# Substitutions in a minibinder against a bacterial flavodoxin family protein

The site on this bacterial flavodoxin family protein poses a problem of mixed chemistry: acidic and basic side chains lie among exposed tyrosine, histidine and proline rings. A binder has to cover the rings while accommodating charges of both signs. All structures and effects on binding described here were computed rather than measured.

Target sequence: MAQIQIVYGSNSGNTKMVCEYIAAFLSEHGHLVKIDRCEHYPEDKLSGHDLLILGCSTYEHGALEDHFRYSFWPRIQDIDLAGQKAAVVGLGDSKYDTDYNIESGRILAKYIEEHNGELVHENLMINKCPLSQLEHKVKIWVEDLNKKI

Starting 71-residue minibinder: MTEAEILQQQIKEVEAKQMKFYKKFYAQQEEMKAQGASKEELKAFRKEKIAERHKMDAVWDELEAQLEAAQ

Structure prediction before any mutation:
């Protein structure tokens, strides 16, 4: 049983939907899971969990979603994750995903590594409607993650 | 309006003020970077603005606690 914190940026509904599926799956498999929106999440609580999951969608030109971009990102630039184990959920901006491979997931994975976190799993990268992928790509990803925690 | 509906409206109003603050904070950091601010200057600016933001978040925290109790 792991203590898992999910922090996500979304009012689009898509990132929230994926993160809620992941939270439900992990809870049903015996983990203690908390899920919070990023805009009010205390920046000094990014470490101290058995697993941290960051989720965000990609907006125009590879930018992070507005809540994550404006209300969270500036607050976390000086945080030392101190070896915090983490995984990343990125939803793509369909406008740019095919051209530049610029995704919120890549930005978040880079953040984890640059701030002394430990990525324990491959990034979940979704650039299509997540509803059709929940019982496929998302389920497979979280099943594999569950084996590593 | 019910108590929960009044609290939900108040929360939305606080969140709008928070977003305006966050956008200004982000823009100020980007401007400082573009003008060549040092890592130390950016860190000091962030520390000051994060403290200011926490005061706004305390208002939000109180309203959310009241809403949770009302449901």
């Amino acid at each position: 049983m792991a203590q898992i914190q999910i922090v996500y940026g979304s009012n689009s509904g898509n990132t929230k939907m994926v993160c809620e599926y992941i939270a439900a799956f992990l809870s049903e498999h015996g983990h203690l899971v908390k899920i919070d929106r990023c805009e009010h999440y205390p920046e000094d609580k990014l470490s101290g969990h058995d697993l941290l999951i960051l989720g965000c969608s990609t907006y125009e030109h590879g930018a992070l979603e507005d809540h994550f971009r404006y209300s969270f990102w500036p607050r976390i630039q000086d945080i030392d994750l101190a070896g915090q184990k983490a995984a990343v959920v990125g939803l793509g901006d369909s406008k740019y995903d095919t051209d530049y491979n610029i995704e919120s997931g890549r930005i978040l994975a880079k953040y984890i590594e640059e701030h002394n976190g430990e990525l324990v799993h491959e990034n979940l990268m979704i650039n299509k409607c997540p509803l059709s992928q929940l019982e496929h790509k998302v389920k497979i990803w979280v099943e594999d993650l569950n084996k590593k925690i | 309006m019910t108590e929960a509906e009044i609290l939900q409206q108040q929360i939305k109003e606080v969140e709008a003020k928070q977003m305006k603050f966050y956008k200004k904070f982000y823009a100020q950091q980007e401007e400082m970077k573009a003008q060549g601010a040092s890592k130390e200057e950016l860190k000091a600016f962030r520390k000051e603005k994060i403290a200011e933001r926490h005061k706004m978040d305390a208002v939000w925290d109180e309203l959310e606690a009241q809403l949770e109790a009302a449901q």

In the starting model, binder helix 1 lay against target Arg69, Tyr70, Ser71 and Pro74, while helix 2 met target His40, Glu43, Arg75, Gln77 and Asp78. Each mutant was made from, and compared with, the best design at that point, termed the parent sequence.

## 1. K23P/R46D

K23P/R46D was predicted to destabilize the complex. Binder Lys23 had rested against target Tyr70, and binder Arg46 had formed a salt bridge with target Asp78. The mutant could not be placed reliably. Proline may have disturbed helix 1, and aspartate may have repelled Asp78, but neither effect was isolated.

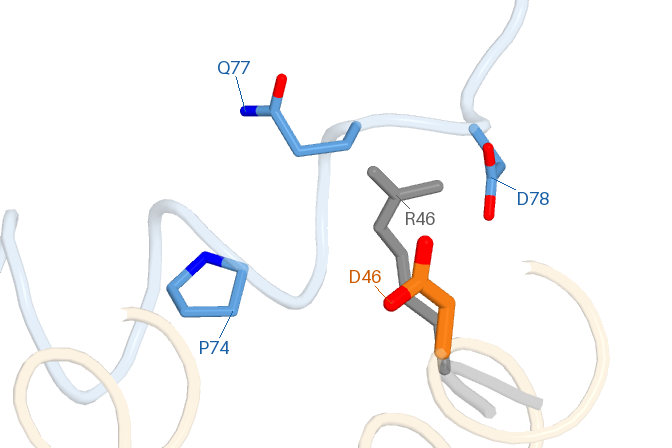
R46D, with the mutant overlaid on the parent pose, showing the old side chain in gray, the new one in orange, and target Pro74, Gln77 and Asp78 in blue. Each close-up shows one of several predicted models, with close polar atoms joined by dashes; the discussion ignores those that don't recur across predictions.

## 2. K23W

K23W left predicted binding essentially unchanged and was not retained. Like lysine, the tryptophan lay against target Tyr70, but packing was lost between binder Met19 and Tyr70, and between binder Arg46 and target Asp78. The larger ring apparently offered no net advantage.

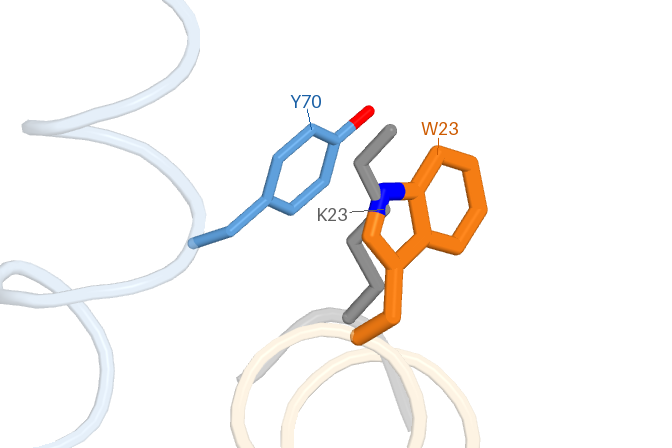
K23W beside target Tyr70.

## 3. R53K

With R53K, the modelled interaction was about as strong as before, and the parent sequence was kept. Either side chain touched target Arg75, bringing like charges together. Lysine added a hydrogen bond to the backbone of target Glu39, and binder Ile50 reached target Glu43, without evident benefit.

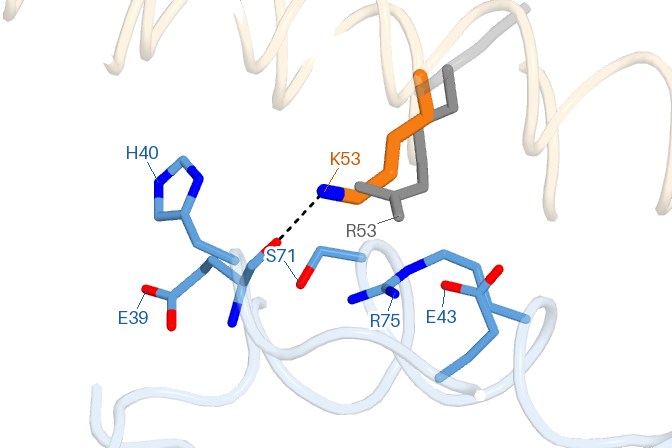
R53K with target Glu39, His40, Glu43, Ser71 and Arg75.

## 4. K23L/E64Y

The calculation disfavored K23L/E64Y. Binder Lys23 had contacted target Tyr70, whereas binder Glu64 had no consistent partner on the target. No dependable binding geometry emerged for the mutant, so the contacts could not show which substitution was responsible.

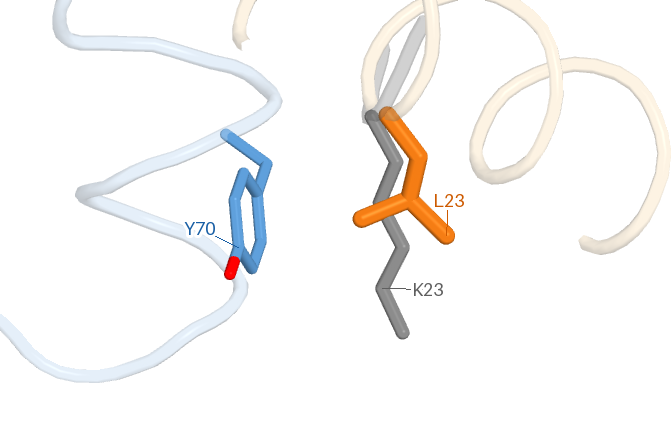
K23L near target Tyr70, with the mutant superimposed on the parent pose.

## 5. E15Y/K23L

E15Y/K23L was predicted to diminish binding. Binder Glu15 had made no persistent target contact, and the mutant's position was again uncertain. The recurrence of K23L suggested that branched leucine suited target Tyr70 less well than lysine or tryptophan, although leucine was never examined alone.

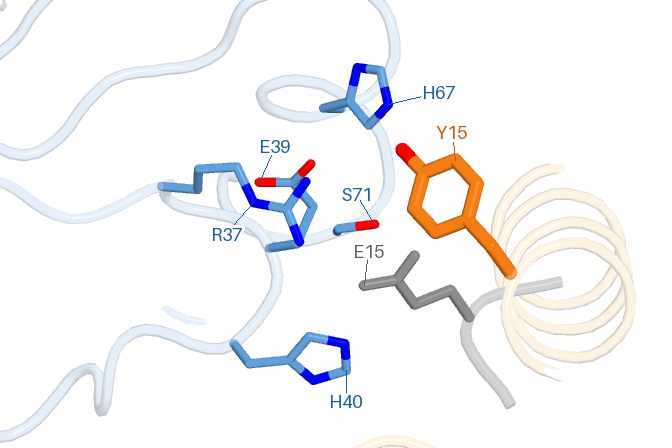
E15Y with target Arg37, Glu39, His40, His67 and Ser71.

## 6. D57G

D57G was roughly neutral in the calculation and was not carried forward. Binder Asp57 had only grazed target His40, so glycine removed little from the interface. A hydrogen bond appeared between binder Tyr22 and target Arg75, though any benefit may have been offset by glycine's low helix propensity.

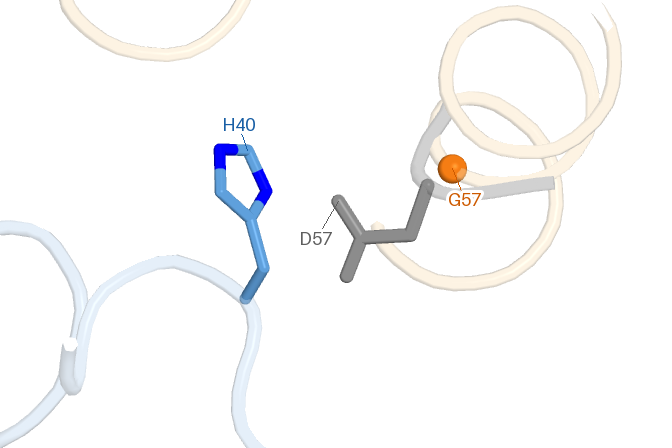
D57G beside target His40.

## 7. R46N/W60R

R46N/W60R was predicted to stabilize the complex and became the parent sequence. Binder Asn46 hydrogen-bonded to target Asp78, replacing arginine's salt bridge and packing, while binder Gln29 gained packing and a backbone hydrogen bond at target Pro74. Binder Arg60 merely brushed target His40, against which tryptophan had packed. The shorter residue at position 46 may have let this end of the binder settle more closely, but the two substitutions could not be credited separately.

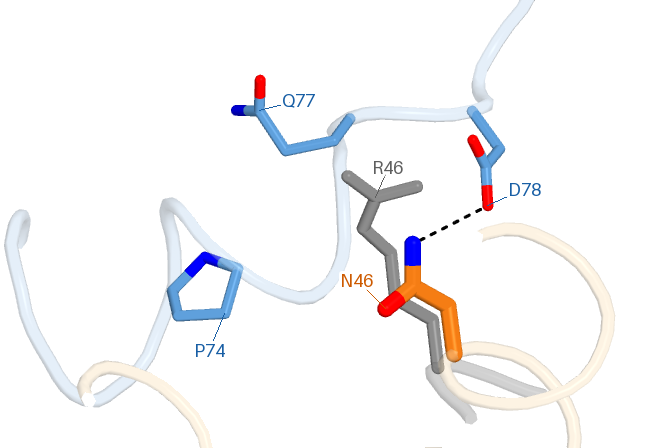
R46N with target Pro74, Gln77 and Asp78.

## 8. D57Q/R60W

The modelled interaction became much stronger with D57Q/R60W, which was adopted as the parent sequence. Both binder positions had been marginal at target His40; now Gln57 hydrogen-bonded to it, and both Gln57 and the restored Trp60 packed against it. Glutamine's extra reach and tryptophan's broad ring plausibly suited the imidazole, though their shares were unresolved. Elsewhere, binder Tyr22 bonded to the backbone of target Glu39, and binder Phe25 and Ile50 reached target Arg75 and Glu43, respectively.

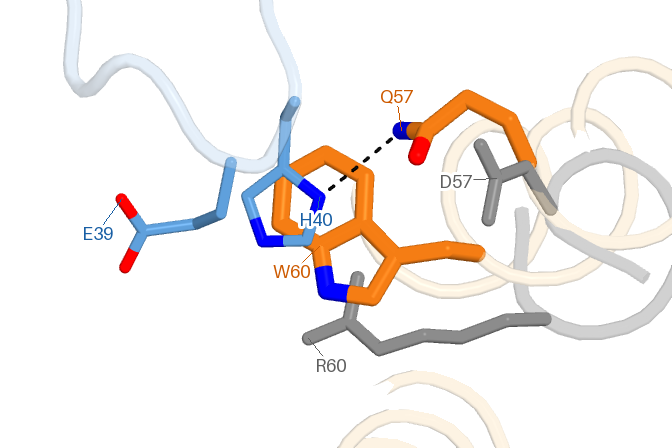
D57Q/R60W with target Glu39 and His40.

## 9. Y26W/N46K

Y26W/N46K was strongly disfavored by the calculation. Binder Tyr26 had spanned target Arg69, Tyr70 and Pro74 and hydrogen-bonded to Arg69; tryptophan retained only Tyr70. Binder Lys46 formed a salt bridge with target Asp78, but binder Gln29 lost its bond to the Pro74 backbone. Either larger side chain could have spoiled the local fit.

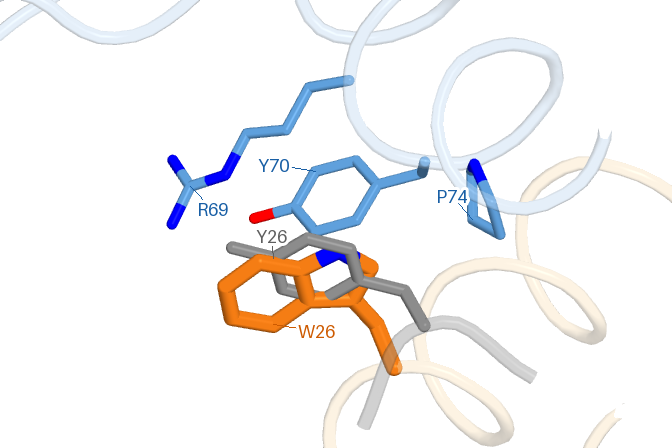
Y26W with target Arg69, Tyr70 and Pro74.

## 10. N46M

N46M was predicted to diminish binding sharply. Methionine lay against target Pro74, giving up asparagine's hydrogen bond to target Asp78, and the salt bridge from binder Arg53 to target Glu43 disappeared. New contacts from binder Glu15 and Met19 did not compensate. This single substitution suggested that Asp78 was better served by a polar partner.

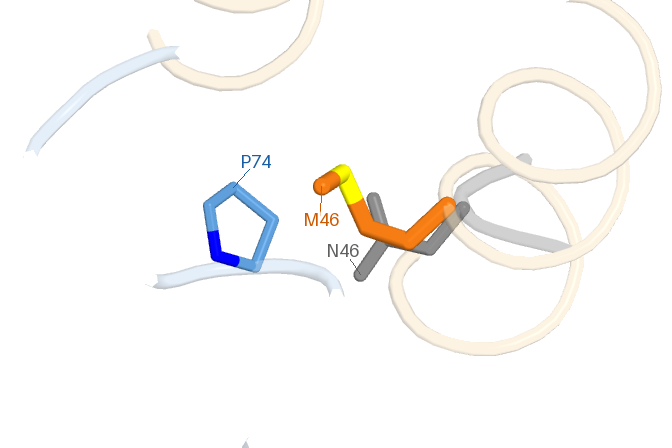
N46M near target Pro74, with the parent binder overlaid on the mutant pose.

## 11. F25M/I50D

With F25M/I50D, the modelled interaction grew far weaker. Binder Met25 kept phenylalanine's contact with target Pro74 but not with Arg75. Binder Asp50 lost isoleucine's packing against target Glu43 and Arg75, and binder His54 no longer hydrogen-bonded to Glu43. Placing a carboxylate near Glu43 was a likely liability, although removal of the aromatic ring may also have mattered.

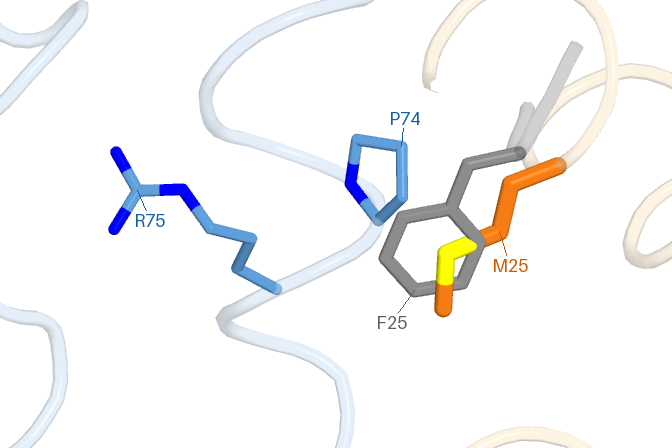
F25M with target Pro74 and Arg75.

## 12. Y22D

Y22D was predicted to boost binding and was carried forward. Aspartate preserved packing against target Tyr70 and Ser71, exchanging tyrosine's hydrogen bond to the target Glu39 backbone for one to Ser71. Binder Glu15 gained a salt bridge to target Arg37 and a hydrogen bond to target His40, and binder Met19 reached target His67, while some contacts with target Glu43 and Arg75 lapsed. The same Glu15 and Met19 contacts had appeared in mutants 9 and 10, so the fit of a short acceptor to Ser71 seemed the better explanation.

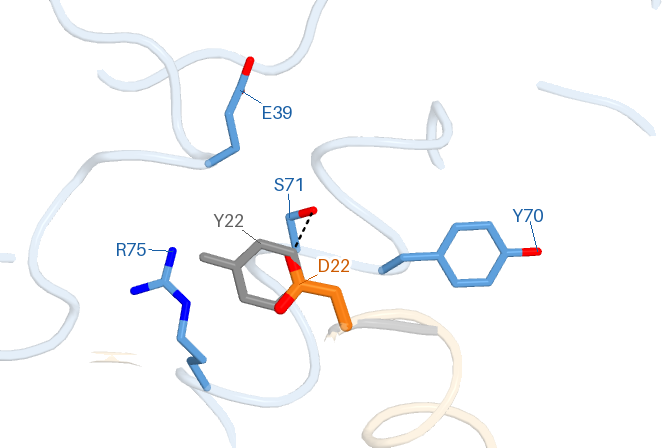
Y22D with target Glu39, Tyr70, Ser71 and Arg75.

## 13. K43I/H54M

K43I/H54M was predicted to destabilize the complex severely. Binder Lys43 had lain against target Asp78, and binder His54 had hydrogen-bonded to target Glu43. The mutant had no reliable docked arrangement. Each substitution offered a carboxylate a nonpolar neighbor in place of a polar one, a plausible cost at either position.

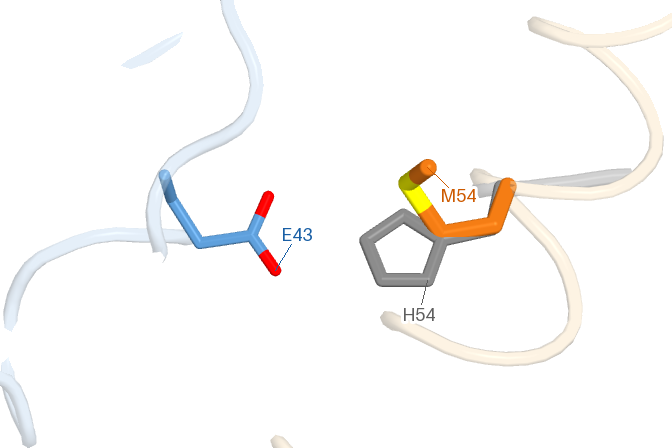
H54M near target Glu43, with the mutant superimposed on the parent pose.

## 14. Q29S/K33Y

Q29S/K33Y weakened the modelled interaction. Binder Gln29 had packed against target Pro74 and bonded to its backbone, which serine was presumably too short to reach. Binder Lys33 had only skimmed target Gln77, and tyrosine found no lasting partner. Position 29 was therefore the likelier cause, although it was not tested alone.

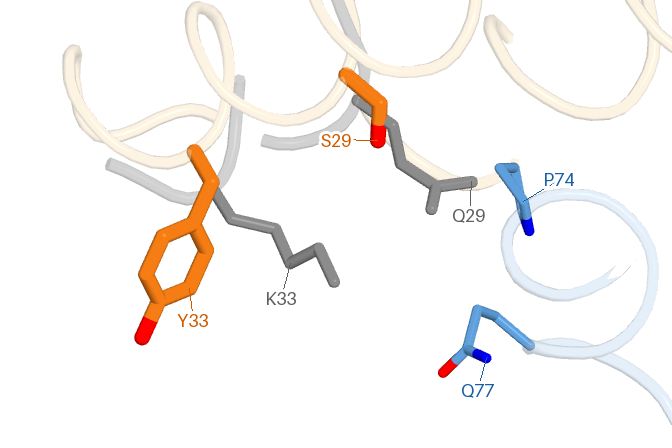
Q29S/K33Y with target Pro74 and Gln77.

## 15. H54Y/Q57Y

The calculation heavily disfavored H54Y/Q57Y. Binder His54 and Gln57 had hydrogen-bonded to target Glu43 and His40, respectively, whereas neither tyrosine held a steady contact. The binder shifted, and its Glu15 and Trp60 also lost their bonds to His40. Together, the bulky phenols may have been incompatible with the previous arrangement.

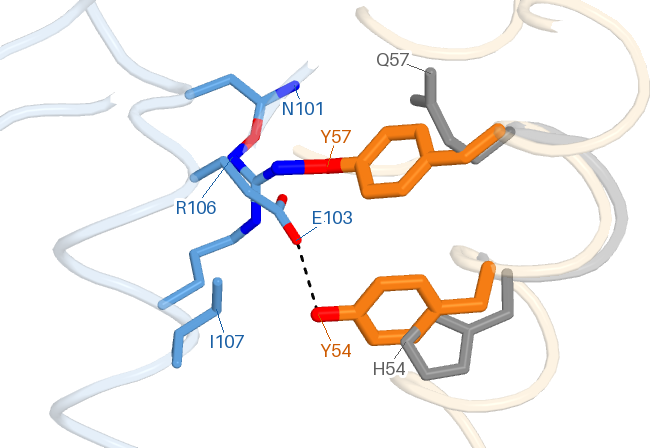
H54Y/Q57Y with target Asn101, Glu103, Arg106 and Ile107, the parent binder being overlaid on the mutant pose.

## 16. Q18Y/R53Q

Q18Y/R53Q was predicted to diminish binding greatly. Binder Gln18 had scarcely contacted target His40, while binder Arg53 had bonded to the target Glu39 backbone and packed against target Arg75 despite their like charges. The mutant's placement was too uncertain to distinguish crowding by tyrosine from the loss of a long basic side chain.

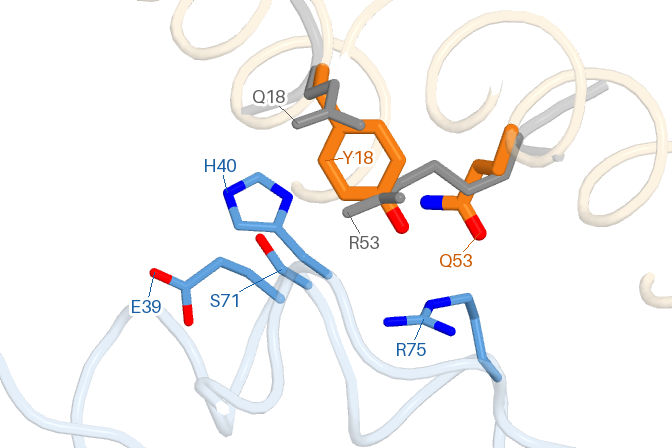
Q18Y/R53Q with target Glu39, His40, Ser71 and Arg75, the mutant being overlaid on the parent pose.

## 17. D22E

D22E made the modelled interaction far weaker. Binder Asp22 had touched target Tyr70 and hydrogen-bonded to target Ser71; with glutamate, no trustworthy pose was obtained. Charge was conserved and the larger tyrosine had been accommodated, so the position of the carboxylate, rather than bulk alone, probably mattered.

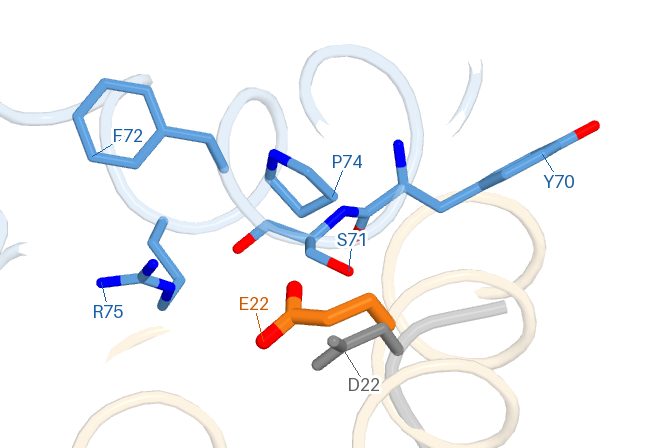
D22E with target Tyr70, Ser71, Phe72, Pro74 and Arg75, the mutant being superimposed on the parent pose.

## Resulting design and site preferences

Mutant 12 was the best design overall. It differed from the start by Y22D/R46N/D57Q and was predicted to bind far more strongly, through a confidently modelled interface.

Final sequence: MTEAEILQQQIKEVEAKQMKFDKKFYAQQEEMKAQGASKEELKAFNKEKIAERHKMQAVWDELEAQLEAAQ

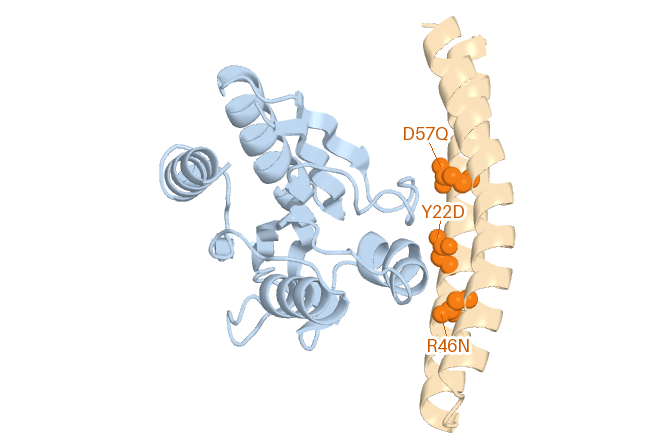
The final complex, with the target in pale blue, the binder in pale orange and side chains differing from the start as orange spheres.

On binder helix 1, the predictions favored Met19, Lys23, Phe25 and Tyr26 covering the target's His67, Tyr70 and Pro74 rings. Polar side chains of suitable length accompanied them: binder Asp22 at target Ser71, binder Gln29 at the Pro74 backbone, and binder Glu15 at target Arg37. On helix 2, they favored binder Lys43 and Asn46 beside target Asp78, binder Ile50 and a long basic residue at position 53 against target Arg75, binder His54 bonding to target Glu43, and binder Gln57 and Trp60 sharing target His40.

The clearest choices to avoid, each disfavored alone, were glutamate at binder position 22 and methionine at 46. Paired substitutions argued less directly against proline or leucine at 23, tryptophan at 26, serine at 29, aspartate at 50, nonpolar residues at 43 and 54, and tyrosines at 54 and 57. Overall, the calculations favored well-placed hydrogen-bonding groups alongside the existing packing over added hydrophobic bulk.